The target was the DUF3227 domain-containing protein from Candidatus Bathyarchaeota archaeon.

Target sequence: MNDNKNKQSFKLSEEELEKEFNNLLLEALDDSLSALGASIKEALYFHLEKLFSVKKETICNDPEKLSDGLAKIFGLGSKFIEKMIIDFVINRTGCKLSSDFQKQSFAESIQQIKRIFIMNRIAR

Starting minibinder: SDDDDEEEEFIEHLRELLALLKENYPRNIRRYRRARRRGEDADQLEEIVILQRDLIVLLEARIARRARRA

Folding the sequences together gives this model.
Amino acid sequence: MNDNKNKQSFKLSEEELEKEFNNLLLEALDDSLSALGASIKEALYFHLEKLFSVKKETICNDPEKLSDGLAKIFGLGSKFIEKMIIDFVINRTGCKLSSDFQKQSFAESIQQIKRIFIMNRIAR
Amino acid sequence: SDDDDEEEEFIEHLRELLALLKENYPRNIRRYRRARRRGEDADQLEEIVILQRDLIVLLEARIARRARRA
């Protein structure tokens, strides 16, 4: 069995894993906004794109901008949406944040989950 | 049922989101009007208040549709 060659072929590079995580994050955003309603989701995408001059497909590449836009629109209510996004990502990856991270920003939480996601897939 | 409990909990979160939006919206309307009176750039504020108005209507309809099914 040619496991070393196949293991090398089946392991994603860190760059490919980062792209995979960013796609997962976009899925999490889309699912969380869809829970609010389809019309609400489309209105949010339209206005977030205008506020930050970005395409929907890249809005999750900068989680700090996404968080800022949600806060400008919803105020403290943005935390509810951010929690839905984090919960989705944790559920899909099996990654866990410690309770000490309750005080960190949305962007800090996403970056830590991304690091854990990549490390777990590189190591095994 | 257990599914009804989870659904009602989610709707209650939507009600909280709507309440915060309704509190924030008139504050942003006043900021927008003030910026306009002073001749300041109000374009971002305008985008925000238009979206907030639309979201209030959409969230109210979403919550009302769920209540009719209960």

Every structure and binding effect described here was predicted by computation, and none was measured.

## Round 1: H13N and E16M

We began in the binder's first helix, where H13 rested against the target's F80 and E16 had no steady partner. The predicted effect of H13N with E16M on binding was unfavorable. No reliable binding pose emerged, so the contacts offered no explanation, and the starting design remained the parent.

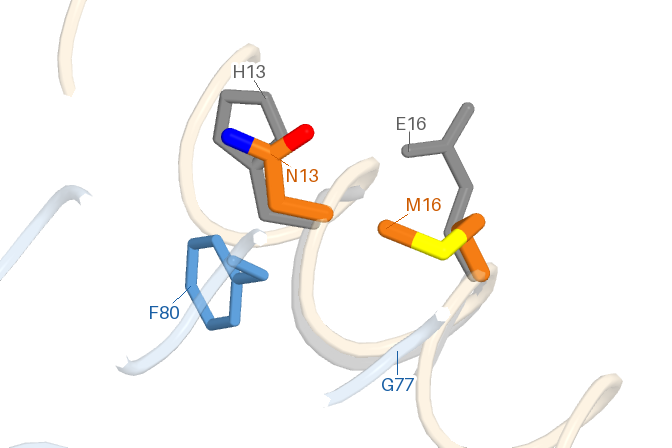
H13N and E16M near target G77 and F80, with old side chains gray, new ones orange and target residues blue. Only one of the repeated predictions is pictured each time, with dashes for its possible hydrogen bonds; a bond that most other predictions lack is treated as absent in the text.

## Round 2: H13I and L58S

Next, H13I replaced the same histidine, while L58S replaced a second-helix leucine lying against target S39 and I40. The computed call: worse. The binder could not be placed with confidence. Small, polar serine may have covered I40 poorly, though either swap could have been responsible.

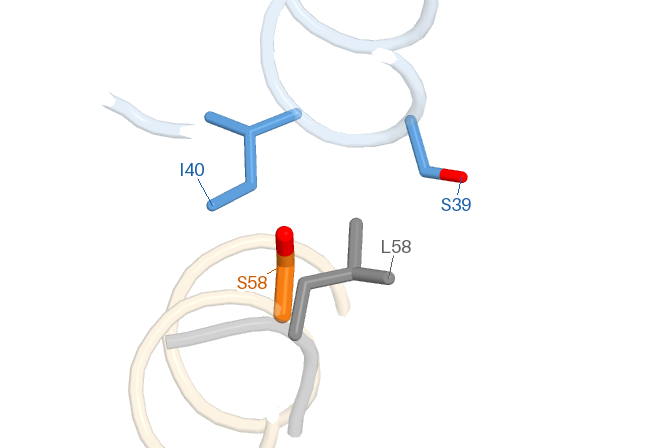
L58S by target S39 and I40, with the variant laid onto the parent's pose.

## Round 3: H13L and L58K

H13L and L58K revisited those positions, facing target F80 and target S39 and I40, respectively. On this prediction, the pair would make binding weaker. Again the pose was uncertain. A charged lysine beside greasy I40 was a plausible cost, but position 13 had changed too.

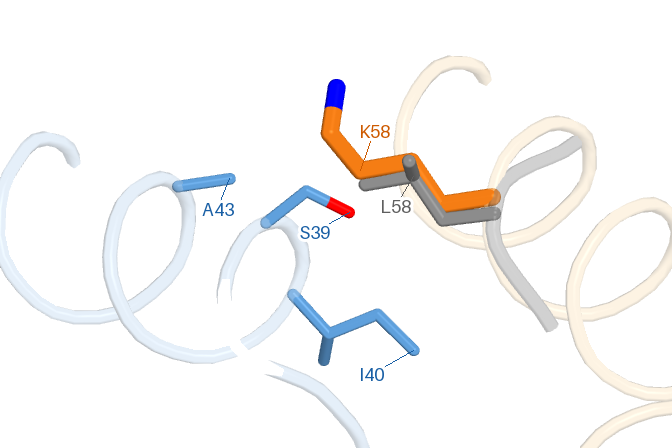
L58K near target S39, I40 and A43.

## Round 4: F10W and L17R

In the first helix, F10 touched target A35 and F80, and L17 touched target F74 and G77. Swapping in F10W and L17R had a strongly unfavorable predicted effect. No dependable pose remained. Arginine probably brought charge into a nonpolar patch, and the larger tryptophan may have crowded its neighbors.

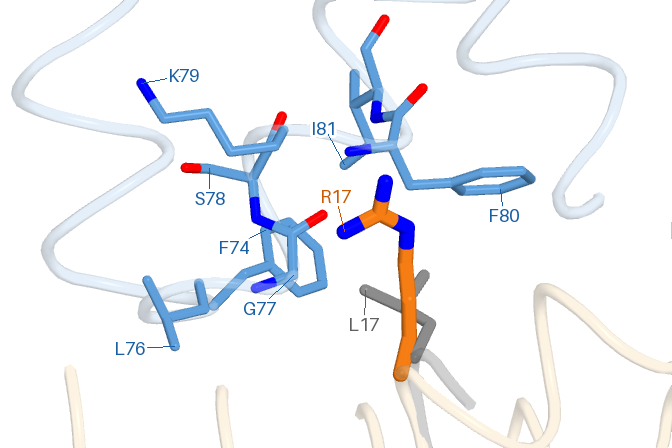
L17R near target F74, G77, F80 and I81, with the variant laid onto the parent's pose.

## Round 5: L20G and R62N

L20G removed a first-helix side chain touching target L76. R62N shortened a second-helix residue that hydrogen-bonded to the backbone of target A35. The modelled call: better, giving us a new parent.

G20 only grazed target F74, and N62 bonded to the backbone of target L36. Meanwhile, binder L17 gained target L36 and I81, and binder L21 gained target I73. Less bulk may have let the helices settle closer, although neither swap was tested alone.

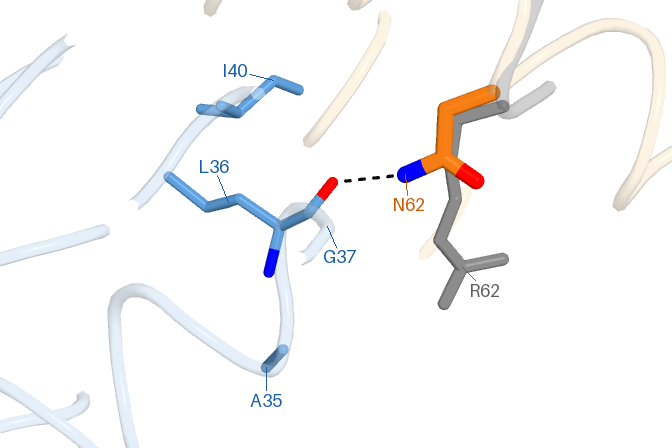
R62N near target A35, L36, G37 and I40.

## Round 6: E47W and L51I

E47W and L51I both fell in the second helix. Binder E47 touched target H47, K50 and L51, hydrogen-bonding to the histidine and forming a salt bridge with the lysine. The binder's own L51 sat against target A43, L44, H47 and I73.

On this prediction, the swaps would make binding much weaker. The pose became unreliable. Tryptophan could not supply the salt bridge, and isoleucine, branching nearer the backbone, may have fitted leucine's space badly.

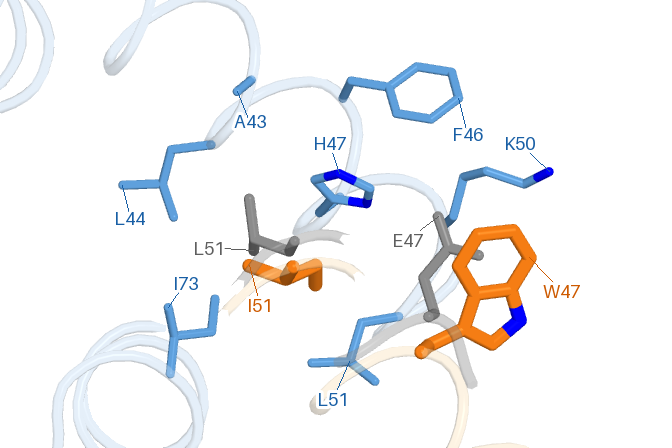
L51I and E47W among target A43, L44, H47, K50, L51 and I73.

## Round 7: L51Q and N62D

L51Q made that same binder leucine polar, while N62D altered the residue bonded to target L36's backbone. The expected effect on binding was strongly unfavorable. With no trustworthy pose, we could only infer why: glutamine would suit a largely nonpolar pocket poorly, and aspartate cannot donate a side-chain hydrogen bond to a backbone carbonyl.

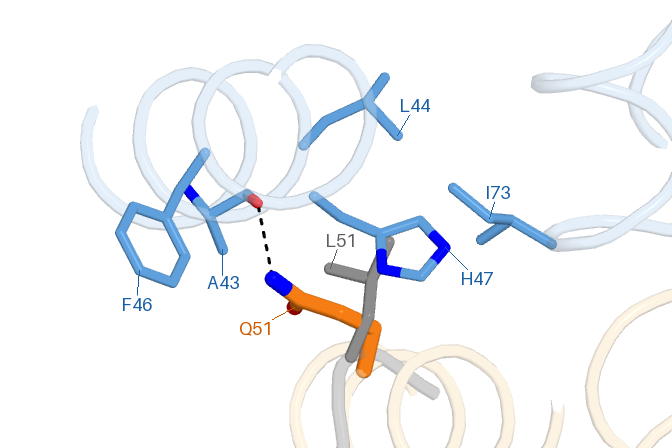
L51Q near target A43, L44, H47 and I73.

## Round 8: N24Q

N24Q lengthened a first-helix residue that just brushed target I73, F74 and G75. The computed call: better, and this became the parent. Q24 packed against target G75. Because glycine leaves the backbone exposed, the extra methylene probably gave the amide enough reach to lie against it.

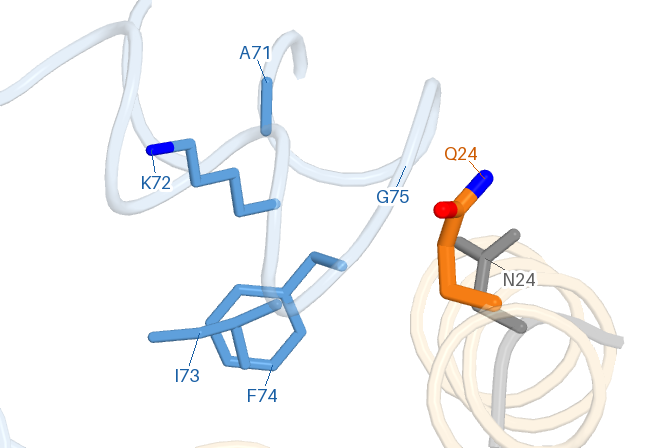
N24Q beside the target stretch from A71 to G75.

## Round 9: H13N and R27K

H13N returned at the position facing target F80, now with R27K, a first-helix swap at a residue with no steady target contact. On this prediction, the pair would make binding stronger, and both were carried forward.

N13 still touched F80 and K27 still had no partner, so the contacts did not explain the gain. H13N had been in a losing pair in round 1, suggesting that its companion swap or the parent mattered.

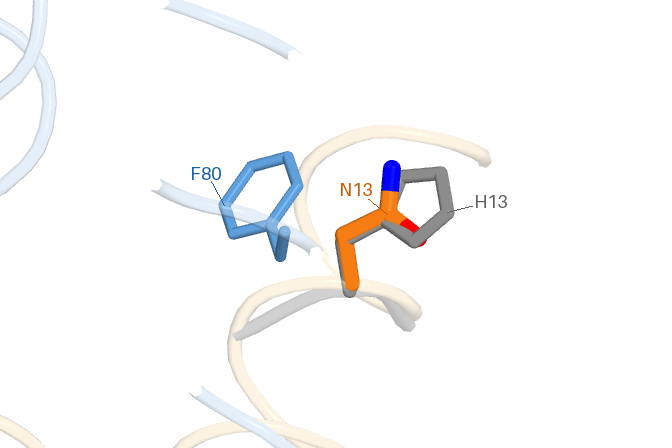
H13N beside target F80.

## Round 10: G39S

G39S added a small side chain in the binder's loop, where glycine had no lasting contact with the target. The predicted effect on binding was essentially null. Serine made no steady contact either, which likely explained the indifference, and the parent stayed.

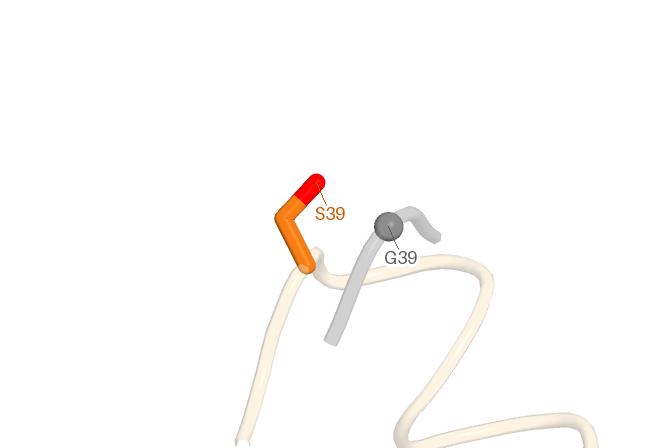
G39S, with no target residue close enough to draw.

## Round 11: G20I and L58G

G20I restored bulk where the binder skimmed target F74 and G75, while L58G stripped the side chain from against target S39 and I40. The modelled call: much worse. No convincing pose was found. Isoleucine may have pushed the first helix away, while glycine could have exposed I40 and loosened the second helix.

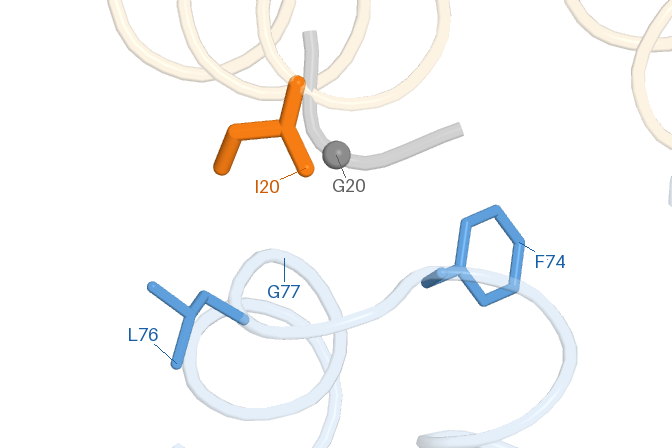
G20I near target F74, L76 and G77.

## Round 12: E47V and L58M

E47V replaced the glutamate engaging target H47, K50 and L51, and L58M replaced the leucine on target S39 and I40. On this prediction, the pair would make binding weaker.

M58 kept both partners. V47 still touched target H47 and L51, but the hydrogen bond and the salt bridge were gone. That loss was the likelier cause, though methionine's contribution was not isolated.

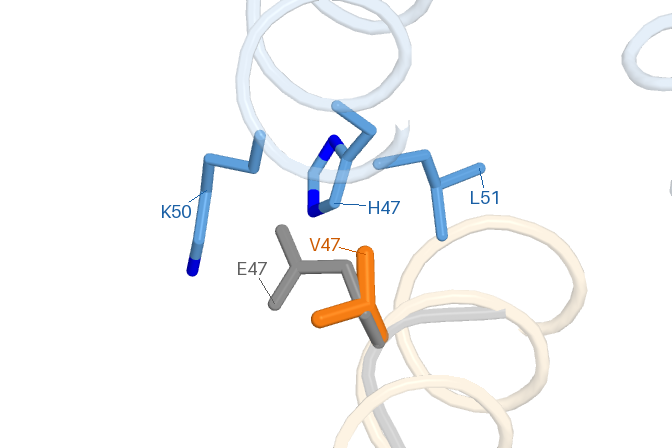
E47V near target H47, K50 and L51.

## Round 13: N13E and L17M

N13E changed the residue on target F80, and L17M changed the leucine nestled among target L36, F74, G77 and I81. The computed effect on binding was strongly unfavorable.

E13 still touched F80. M17 traded G77 for F80, and binder Q24 lost target G75. A negative charge against an aromatic ring, or a longer side chain shifting the helix, might have been to blame.

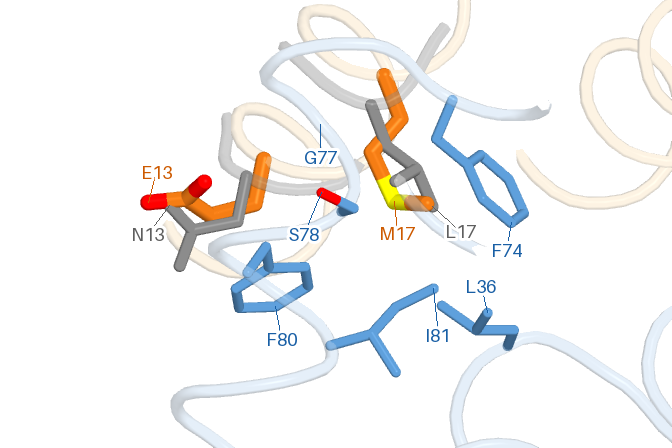
L17M and N13E near target L36, F74, G77, F80 and I81.

## Round 14: L51M

L51M, on its own, altered the binder leucine seated against target A43, L44, H47 and I73. The predicted call: much worse. M51 kept H47 and I73 but lost A43 and L44, and binder E47 lost target L51. Together with the isoleucine and glutamine variants, this suggested that the pocket favored leucine's particular shape, and that being hydrophobic was not enough.

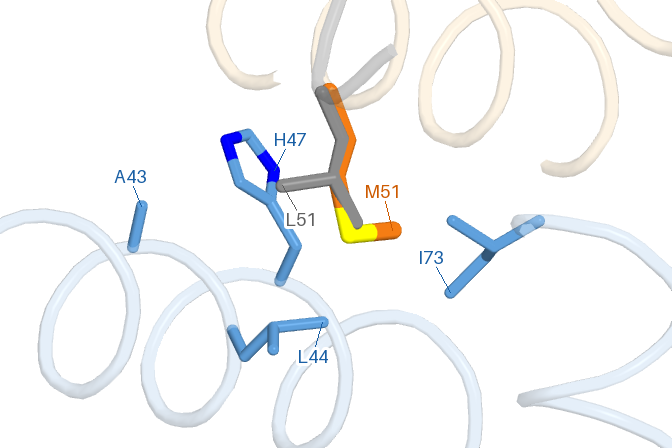
L51M near target A43, L44, H47 and I73.

## Round 15: E16M and L17I

E16M replaced a glutamate that scarcely reached target G77, and L17I reshaped the residue touching target L36, F74, G77 and I81. On this prediction, the pair would make binding stronger, and it became the parent.

M16 lay against target F80, I17 touched target F74, F80 and I81, and binder L21 gained a backbone-to-backbone hydrogen bond with F74. Some packing disappeared: position 17 lost L36 and G77, and binder F10, E47 and L51 lost target F80, L51 and L44, respectively. Nonpolar cover around F80 may have outweighed those losses. Since E16M had also appeared in round 1's losing pair, any benefit from it probably depended on context.

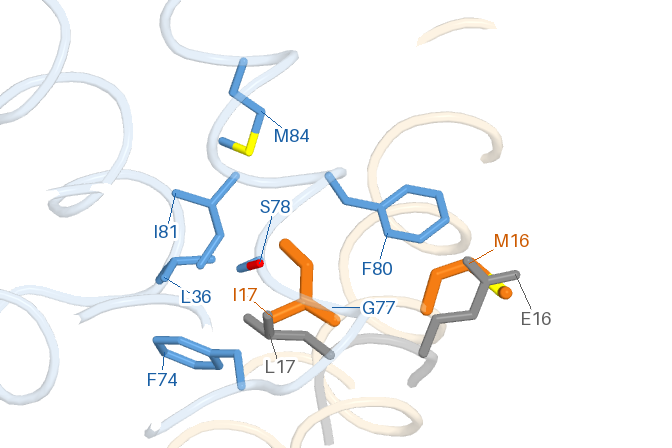
L17I and E16M near target F74, G77, F80 and I81.

## Round 16: G39S and V57A

G39S came back in the loop, alongside V57A in the second helix; neither old residue touched the target steadily. The expected effect on binding was about null. The new residues also stayed clear of the target, presumably leaving the interface undisturbed, and neither was kept.

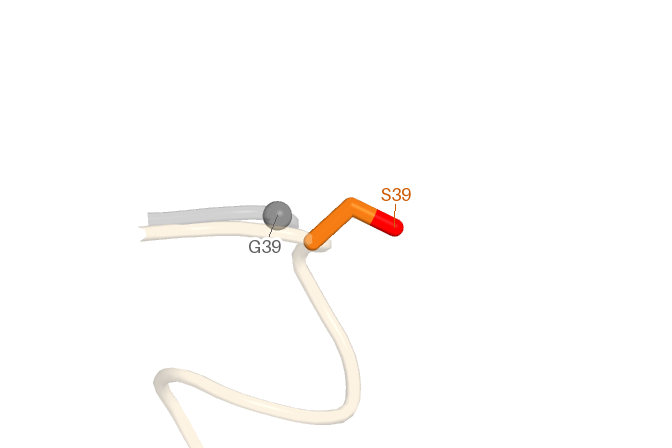
G39S, with no target residue near enough to appear.

## Round 17: Q44H and L58G

In the second helix, Q44H changed a residue touching target L51, and L58G again removed the side chain on target S39 and I40. The computed call: much worse.

H44 kept its partner, but G58 only grazed I40, and binder L59 moved from I40 to target L36. Binder I17 also gained L36, and N62 gained a bond to target A35's backbone. Those additions apparently could not compensate, and uncovering I40 seemed the likeliest cost.

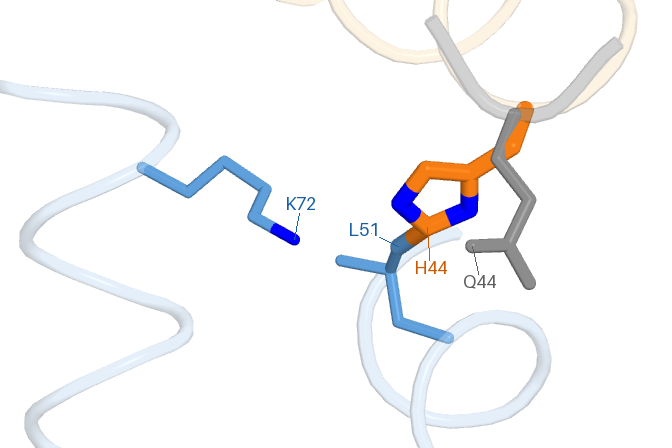
Q44H near target L51 and K72.

## Round 18: Y25H and R38D

Y25H and R38D changed first-helix residues that had no steady target contacts. On this prediction, they would make binding about the same. Neither replacement engaged the target, which probably explained why even a charge reversal mattered so little. The parent stayed.

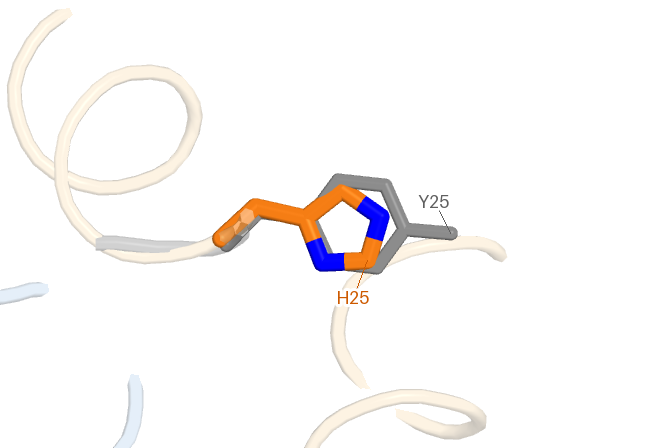
Y25H, with no target residue within drawing range.

## What the predictions favored

The best design came from round 15. It carried H13N, E16M, L17I, L20G, N24Q, R27K and R62N, had a confidently modelled interface, and was predicted to bind far better than the start.

Its sequence: SDDDDEEEEFIENLRMILAGLKEQYPKNIRRYRRARRRGEDADQLEEIVILQRDLIVLLEANIARRARRA

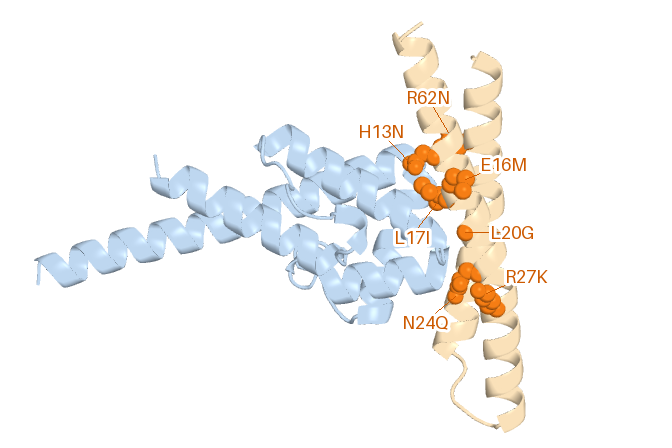
The whole final complex, with the target pale blue, the binder pale orange and side chains differing from the start as orange spheres.

On the binder's first helix, the predictions favored nonpolar M16, I17 and L21 over the target patch of I73, F74, F80 and I81, with neutral N13 beside F80. They also favored glutamine at 24 to reach target G75 and, more tentatively, minimal bulk at 20.

On the second helix, they favored leucine at 51 against target A43, H47 and I73, and leucine at 58 covering target I40 alongside binder L55 and L59. Polar anchors completed the fit: binder E47 paired with target H47 and K50, while binder Q52 and N62 bonded to the backbone of target I73 and L36.

The changes to avoid, mostly inferred from paired swaps, were charge at binder positions 13, 17 or 58, a small residue at 58, and loss of the acid at 47 or the hydrogen-bond donor at 62. The clearest warning was against reshaping binder L51, where methionine alone was predicted to weaken binding greatly.